# Fitting a nanobody to an ArnR1-like winged helix domain

The site posed a problem of mixed chemistry. Its helices placed methionine and aromatic side chains among lysine, arginine and glutamate, while nearby loops offered polar side chains and backbone groups. A binder had to cover the nonpolar surface without leaving buried charges or hydrogen-bonding groups unpaired.

The target was an ArnR1-like winged helix-turn-helix domain-containing protein from Sulfolobaceae: MALFNKRKRDKYDIYHDILKACKNNVGGINKTRLMYSANLTFEVANKYLPLLEKCGLIIRKDNLYFITNKGEEVLQKLTRFKEIKGEMKEIVEKLKEELPH

The starting binder was a nanobody (VHH) of 116 residues: EVQLVESGGGQVETGGSLRLSCQASGSTSSILALAWFRQRPGKEREFVATIDVGDGRTTYGSSVKGRFTISRDNAKSTVYLQMNSLKPEDTAVYYCYADLRTSESWGQGTQVTVSS

This is the structural model for those sequences.
């Protein structure tokens, strides 16, 4: 249960990690370093990078990836979403301790 | 267009070493970075190591850091992967990869088998 949940990222976690890697590299990041920084296999990168490009969240120029202004706005929302998920998880755990099963 | 040809794969005992080579040919001036990926049985291709052509900066996957070394010979258009302290979980097909300006190129792969 807990180990399985810690090992598997959902798509929002993957979007977050890609956008954050691009944001951390203002001058652009090549695909190999992006895959390393966001912990992507080649197949996962090929699934998600074109989707983020199509939505205008990243751009690719000369095989360097850059976050867009829209991408930065979405990254802020993804970061907040991750925080809210964490807070909800903490509340659920406390309720489980205090309420009948 | 860039062609990549790997060599140096084979069988080795646990704790052993191998050196992989990847010869690049064609429009090699268009290469921005060279990398090694590997595909373990039943798994997706995972990052192993990369070297940037411009500044020579190297980066390694966490499972190989400290054991593997990527290096490059610009004059021969060749990238190497020195693999030390090999483990059975390093058994995979190792692929050379080139990040080009507008595309990418893959080698055919070379098998590395690490026996117990």
């Amino acid at each position: 249960m807990a180990l399985f949940n810690k090992r598997k990222r959902d798509k929002y976690d993957i979007y977050h990690d890609i956008l954050k890697a691009c944001k951390n590299n203002v001058g652009g990041i090549n695909k190999t370093r992006l895959m390393y920084s966001a912990n992507l296999t080649f197949e996962v990168a090929n699934k998600y990078l074109p989707l983020l490009e199509k939505c205008g969240l990243i751009i690719r120029k000369d095989n360097l990836y850059f976050i867009t202004n829209k991408g930065e706005e979405v990254l802020q929302k993804l970061t907040r979403f991750k925080e809210i998920k964490g807070e909800m998880k903490e509340i659920v755990e406390k309720l489980k301790e205090e309420l009948p099963h | 267009e860039v062609q990549l040809v790997e060599s140096g794969g084979g069988q080795v005992e646990t704790g052993g070493s191998l050196r992989l080579s990847c010869q690049a040919s064609g429009s090699t001036s268009s290469i921005l970075a060279l990398a090694w990926f590997r595909q373990r049985p039943g798994k997706e291709r995972e990052f192993v190591a990369t070297i940037d052509v411009g500044d020579g900066r190297t980066t390694y996957g966490s499972s190989v850091k400290g054991r593997f070394t990527i290096s490059r010979d610009n004059a021969k258009s060749t990238v190497y992967l020195q693999m030390n302290s090999l483990k059975p979980e390093d058994t995979a097909v190792y692929y050379c990869y080139a990040d080009l300006r507008t595309s990418e190129s893959w080698g055919q792969g070379t098998q590395v088998t690490v026996s117990s």

Every structure here was predicted, and the binding outcomes were computed from those models rather than measured. Residues were numbered sequentially along each chain, not by an antibody scheme. Each mutant carried one swap in the binder and was compared with the baseline, the best design up to that point.

## Mutant 1: Y97R

The predicted interface for Y97R was far worse than that of the baseline. Binder Tyr97, in CDR3, had only grazed target Lys31, Thr32 and Phe42, yet with arginine there the nanobody could not be placed reliably. Trading an aromatic ring for a positive charge near target Lys31 may have been unfavorable, though the contacts did not establish a cause. Tyr97 was kept.

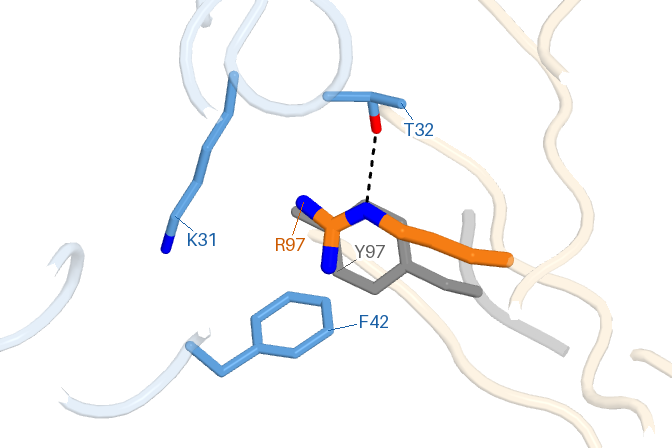
Y97R beside target Lys31, Thr32 and Phe42, with the old side chain in gray, the new one in orange and target residues in blue. Dashes in these pictures mark polar contacts in a single prediction; the description keeps to bonds found in a majority of the models.

## Mutant 2: L100T

With L100T, predicted binding to the target improved. Binder Leu100, in CDR3, had hydrogen-bonded through its backbone to target Asn63, and threonine did the same. Next door, binder Asp99 lost its own bond to Asn63. These contacts did not explain the gain, although a smaller, polar side chain may have suited the loop better. L100T entered the baseline.

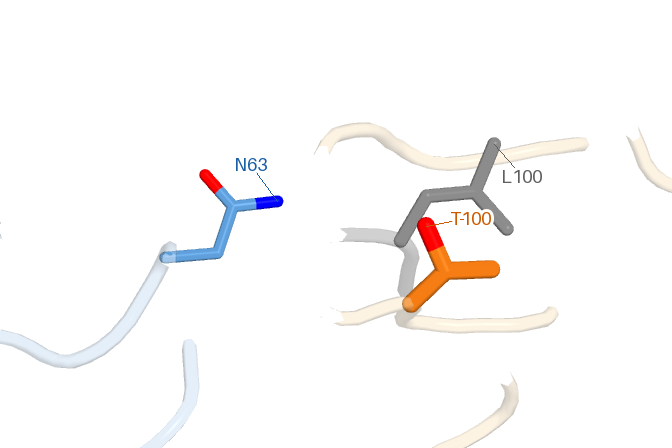
L100T beside target Asn63.

## Mutant 3: R57E

For the binder carrying R57E, modelled association was strongly disfavored relative to the baseline. Binder Arg57, in CDR2, had rested against target Arg33 and made a backbone hydrogen bond to it, despite their like charges. Glutamate offered a complementary charge but gave no dependable pose. Arginines can stack their flat guanidinium groups, and such packing may have outweighed the repulsion. The swap was dropped.

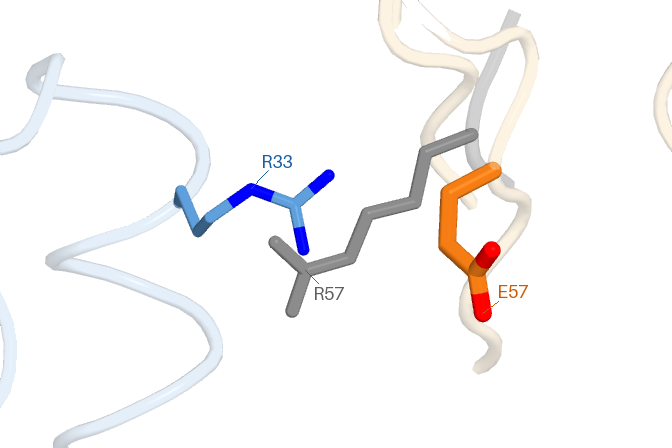
R57E beside target Arg33.

## Mutant 4: D52N

The D52N variant, modelled with the target, appeared to be a much weaker binder. Binder Asp52, in CDR2, had formed a salt bridge with target Arg33. Asparagine preserved the approximate shape but removed the charge, and no convincing complex emerged. So large a response to so small a change suggested that the charge mattered, and Asp52 stayed.

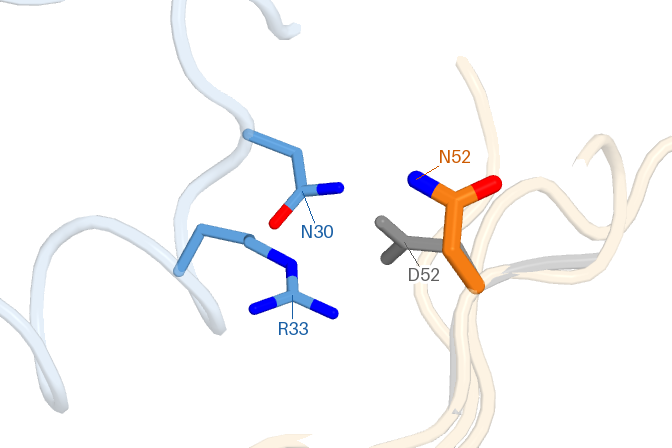
D52N laid onto the earlier design's pose, with target Asn30 and Arg33.

## Mutant 5: T50R

The computed interface for T50R was much poorer than the baseline's. Binder Thr50, in CDR2, had packed against target Thr32, whereas the arginine mutant had no well-defined placement. A long, positive side chain was plausibly a poor match for a stretch of target that already held Lys31 and Arg33. The baseline was unchanged.

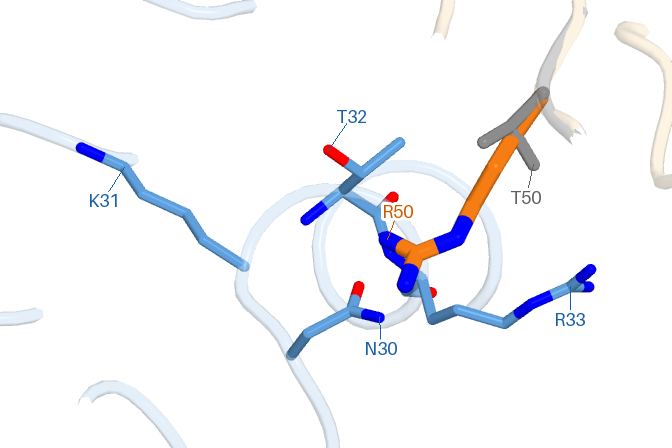
T50R laid onto the earlier design's pose, with target Asn30, Lys31, Thr32 and Arg33.

## Mutant 6: R101L

When it came to R101L, predicted binding fell sharply. Binder Arg101, in CDR3, had lain against target Asp62, formed a salt bridge with it and shared a backbone-to-backbone hydrogen bond with target Asn63. With leucine, the pose became uncertain. A hydrocarbon side chain could not replace the ion pair, which may have helped align the two loops. Arg101 was retained.

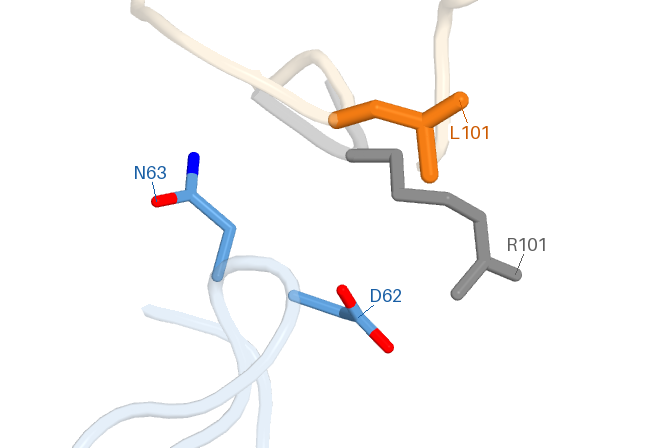
R101L beside target Asp62 and Asn63.

## Mutant 7: R57I

With the binder carrying R57I, association was predicted to be less favorable than for the baseline. Isoleucine only brushed target Arg33, giving up the packing and backbone hydrogen bond of binder Arg57. Elsewhere, binder Phe47 lost its packing against target Thr32, as did binder Arg101 against target Asp62. Relief of the charge repulsion apparently did not pay for the looser fit, and the swap was discarded.

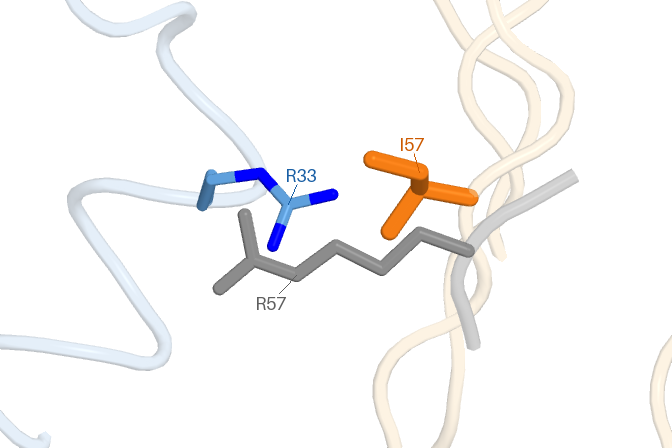
R57I beside target Arg33.

## Mutant 8: A35L

In the model, the A35L variant seemed a far weaker binder. Binder Ala35, in CDR1, had made only glancing contact with target Thr32, and leucine left the complex without a reliable arrangement. The light contact did not necessarily mean spare room, since a larger side chain could have crowded the target or its own neighbors in the nanobody. Ala35 remained.

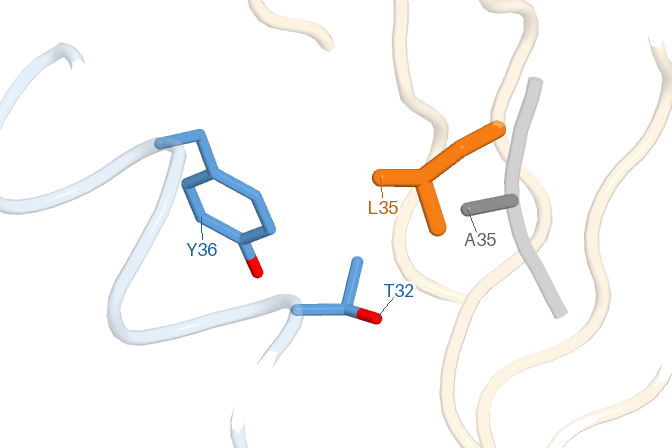
A35L beside target Thr32 and Tyr36.

## Mutant 9: T100S

The predicted interface for T100S was about equal to that of the baseline. Serine kept the backbone hydrogen bond from binder position 100 to target Asn63. Threonine's methyl group therefore seemed dispensable, consistent with either small hydroxyl side chain suiting this part of CDR3. Without a clear gain, the baseline kept Thr100.

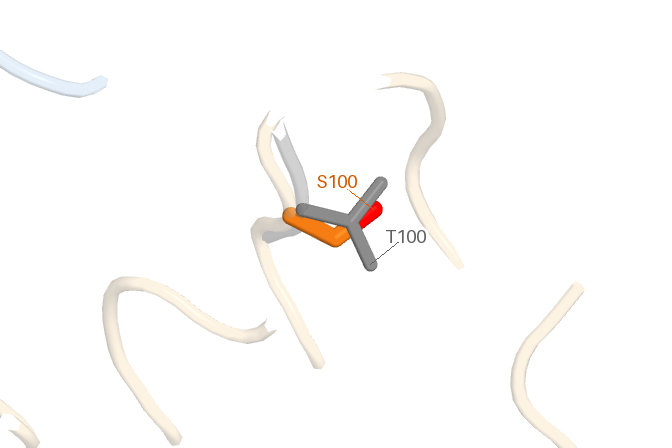
T100S, with no target residue close enough to be drawn.

## Mutant 10: S103V

With S103V, computed binding to the target got worse. Binder Ser103, in CDR3, had made a backbone hydrogen bond to target Asn63, but valine held no consistent contact with the target. Binder Asp99 regained its bond to Asn63 without making up the difference. Because the lost bond involved the backbone, branched valine may have acted by changing the loop's shape. Ser103 was kept.

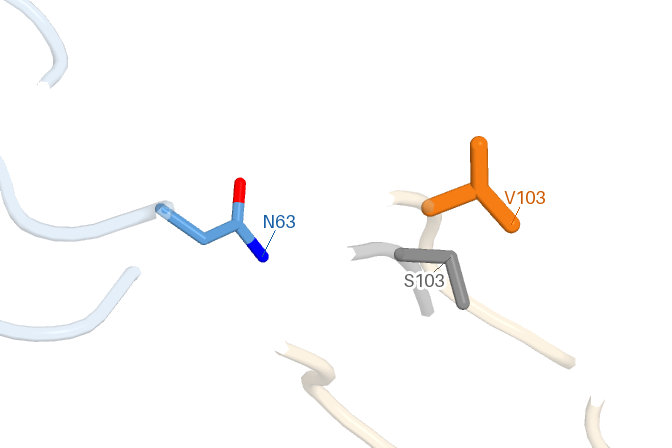
S103V beside target Asn63.

## Mutant 11: R57T

For the R57T binder, predicted association was disfavored relative to the baseline. Threonine scarcely reached target Arg33, where binder Arg57 had supplied packing and a backbone hydrogen bond. Binder Thr59 also lost its hydrogen bond to Arg33, while binder Asp99 recovered one to target Asn63. Together with the glutamate and isoleucine results, this suggested that arginine's reach and flat end helped seat CDR2. Arg57 stayed.

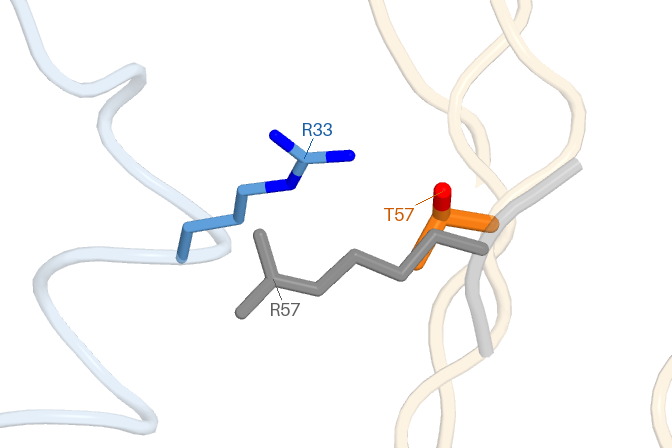
R57T beside target Arg33.

## Mutant 12: D99F

Modelled with the target, the D99F variant looked like a much weaker binder. Binder Asp99, in CDR3, had hydrogen-bonded to the backbone of target Lys31 and Thr32, and the phenylalanine mutant yielded no trustworthy pose. Carboxylates suit the exposed backbone amides at the start of a helix. The ring probably removed such a pairing while adding bulk, and the swap was not carried forward.

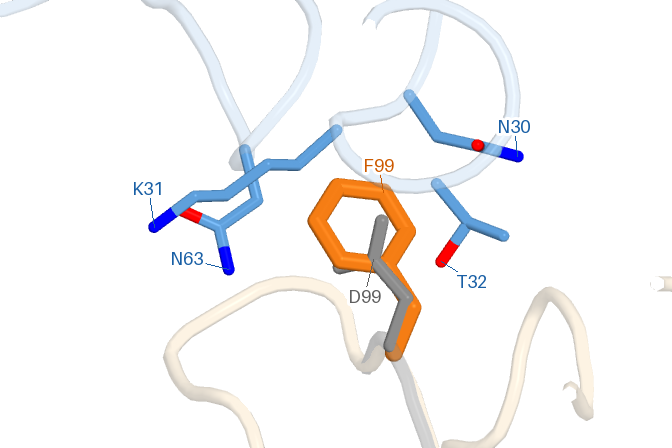
D99F laid onto the earlier design's pose, with target Asn30, Lys31, Thr32 and Asn63.

## Mutant 13: T50Y

The computed interface for T50Y was roughly level with the baseline's. Binder Thr50 had packed only against target Thr32, while tyrosine also reached Arg33 and Tyr36 and hydrogen-bonded to Asn30. Binder Phe37 gained packing against target Thr32, and binder Thr59 gained a hydrogen bond to target Tyr36.

In exchange, target Arg33 lost its salt bridge with binder Asp52 and its hydrogen bonds with binder Thr59 and the Arg57 backbone. Gains and losses seemed to cancel. Tolerance of this large ring also suggested that bulk alone had not caused the T50R result. The baseline kept Thr50.

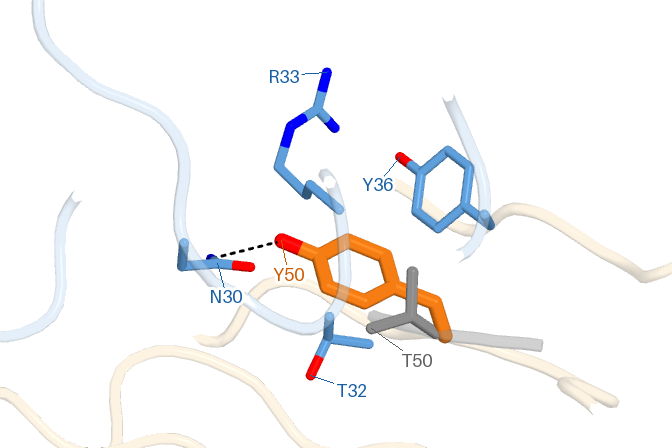
T50Y beside target Asn30, Thr32, Arg33 and Tyr36.

## Mutant 14: A33Y

As for A33Y, predicted binding became far worse. Binder Ala33, in CDR1, had lightly touched target Asn30, and with tyrosine no binding arrangement could be assigned with confidence. The ring may have been too large for the space beside this target loop, although no new contacts were available to confirm that. Ala33 was retained.

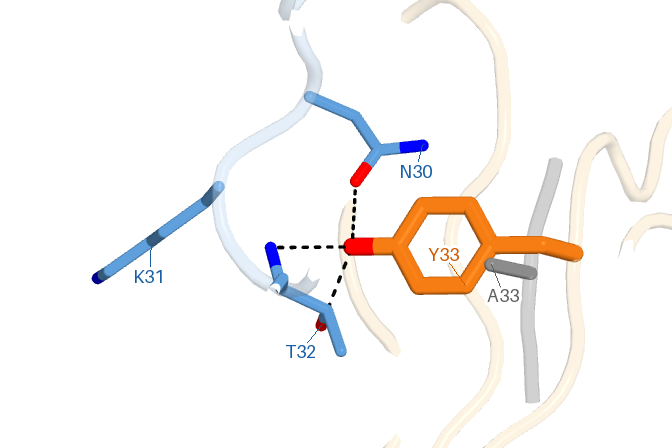
A33Y beside target Asn30, Lys31 and Thr32.

## Mutant 15: Y97R on the L100T baseline

For the binder carrying Y97R, now alongside Thr100, modelled association was less favorable than for the baseline. Binder Tyr97 had skimmed target Lys31, Thr32, Met35 and Phe42. This time the mutant could be placed, with arginine hydrogen-bonding to Thr32 and resting against Phe42.

Binder Leu32 gained packing against target Leu64, and binder Phe37 shifted from target Met35 to Thr32 and Phe42. Binder Glu44, however, lost both its hydrogen bond and its packing with target Thr41. Tyrosine may thus have supported the framework's fit despite making little direct contact. It was kept again.

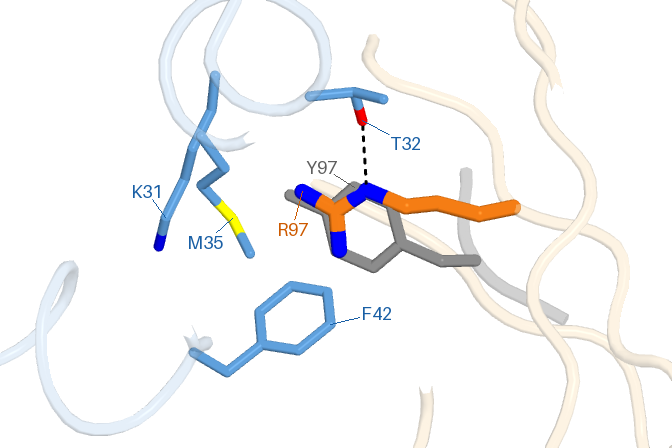
Y97R beside target Lys31, Thr32, Met35 and Phe42.

## Mutant 16: T50V

The T50V variant, modelled in the complex, appeared to be a stronger binder. Valine kept the packing of binder Thr50 against target Thr32 and extended it to Arg33. Binder Phe37 and Arg45 gained packing against target Thr32 and Glu43, respectively, and binder Asp99 gained a hydrogen bond to target Thr32.

Replacing a hydroxyl with a methyl group changed the size very little. That probably improved the nonpolar fit while sparing the polar bonds to target Arg33 that tyrosine had disrupted. T50V entered the baseline.

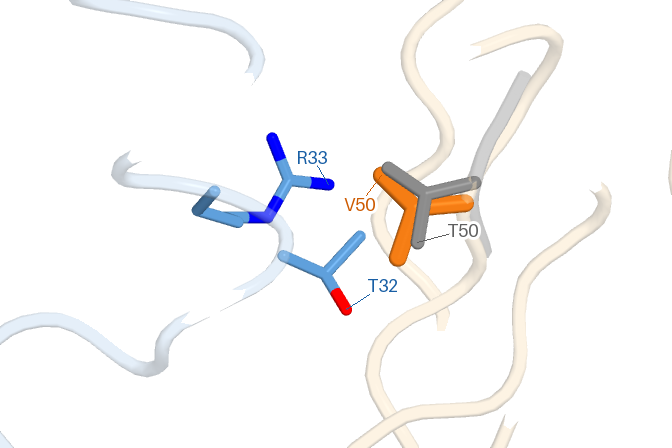
T50V beside target Thr32 and Arg33.

## The final design: L100T+T50V

The best design overall carried L100T+T50V: EVQLVESGGGQVETGGSLRLSCQASGSTSSILALAWFRQRPGKEREFVAVIDVGDGRTTYGSSVKGRFTISRDNAKSTVYLQMNSLKPEDTAVYYCYADTRTSESWGQGTQVTVSS

It was predicted to bind far better than the starting nanobody, although confidence in its modelled interface was only moderate.

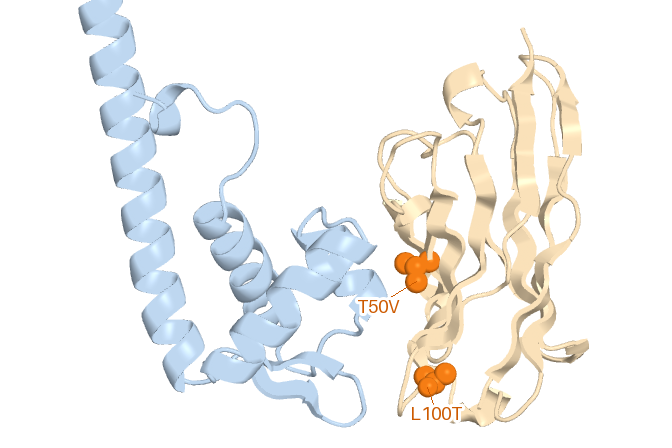
The whole final complex, with the target in pale blue, the binder in pale orange and the side chains changed by L100T+T50V as orange spheres.

## What this target wanted from a binder

Around target Thr32 and Arg33, the predictions favored compact nonpolar packing within an intact polar network. Valine served best among the residues tried at binder position 50, alongside a negative charge at Asp52 and the long side chain of Arg57. Binder Thr59 added a hydrogen bond to target Arg33.

In CDR3, the predictions favored Asp99 against the target backbone at Thr32, threonine or serine at position 100, Arg101 beside target Asp62, and serine at 103. Binder positions 100, 101 and 103 all held target Asn63 through their backbones. Arg101 still packed against Asp62 in the final model but lacked the earlier salt bridge, so its value may have gone beyond charge.

The framework carried much of the remaining interface. Binder Phe37, Phe47 and Trp106 together covered target Thr32, Met35, Tyr36 and Phe42, while binder Glu44 and Arg45 engaged target Thr41 through Glu43. From CDR3, Glu104 paired with target Lys31. These binder positions, like Thr59, were never swapped, so their roles rested on modelled contacts alone.

The predictions disfavored bulky replacements for binder Ala33 and Ala35, arginine at 50 or 97, a neutral amide at 52, and the hydrophobic swaps tried at 99, 101 and 103. They also argued against replacing Arg57 merely because it lay near a like charge. Both swaps that improved predicted binding introduced compact, uncharged side chains and preserved the contact already made at that position.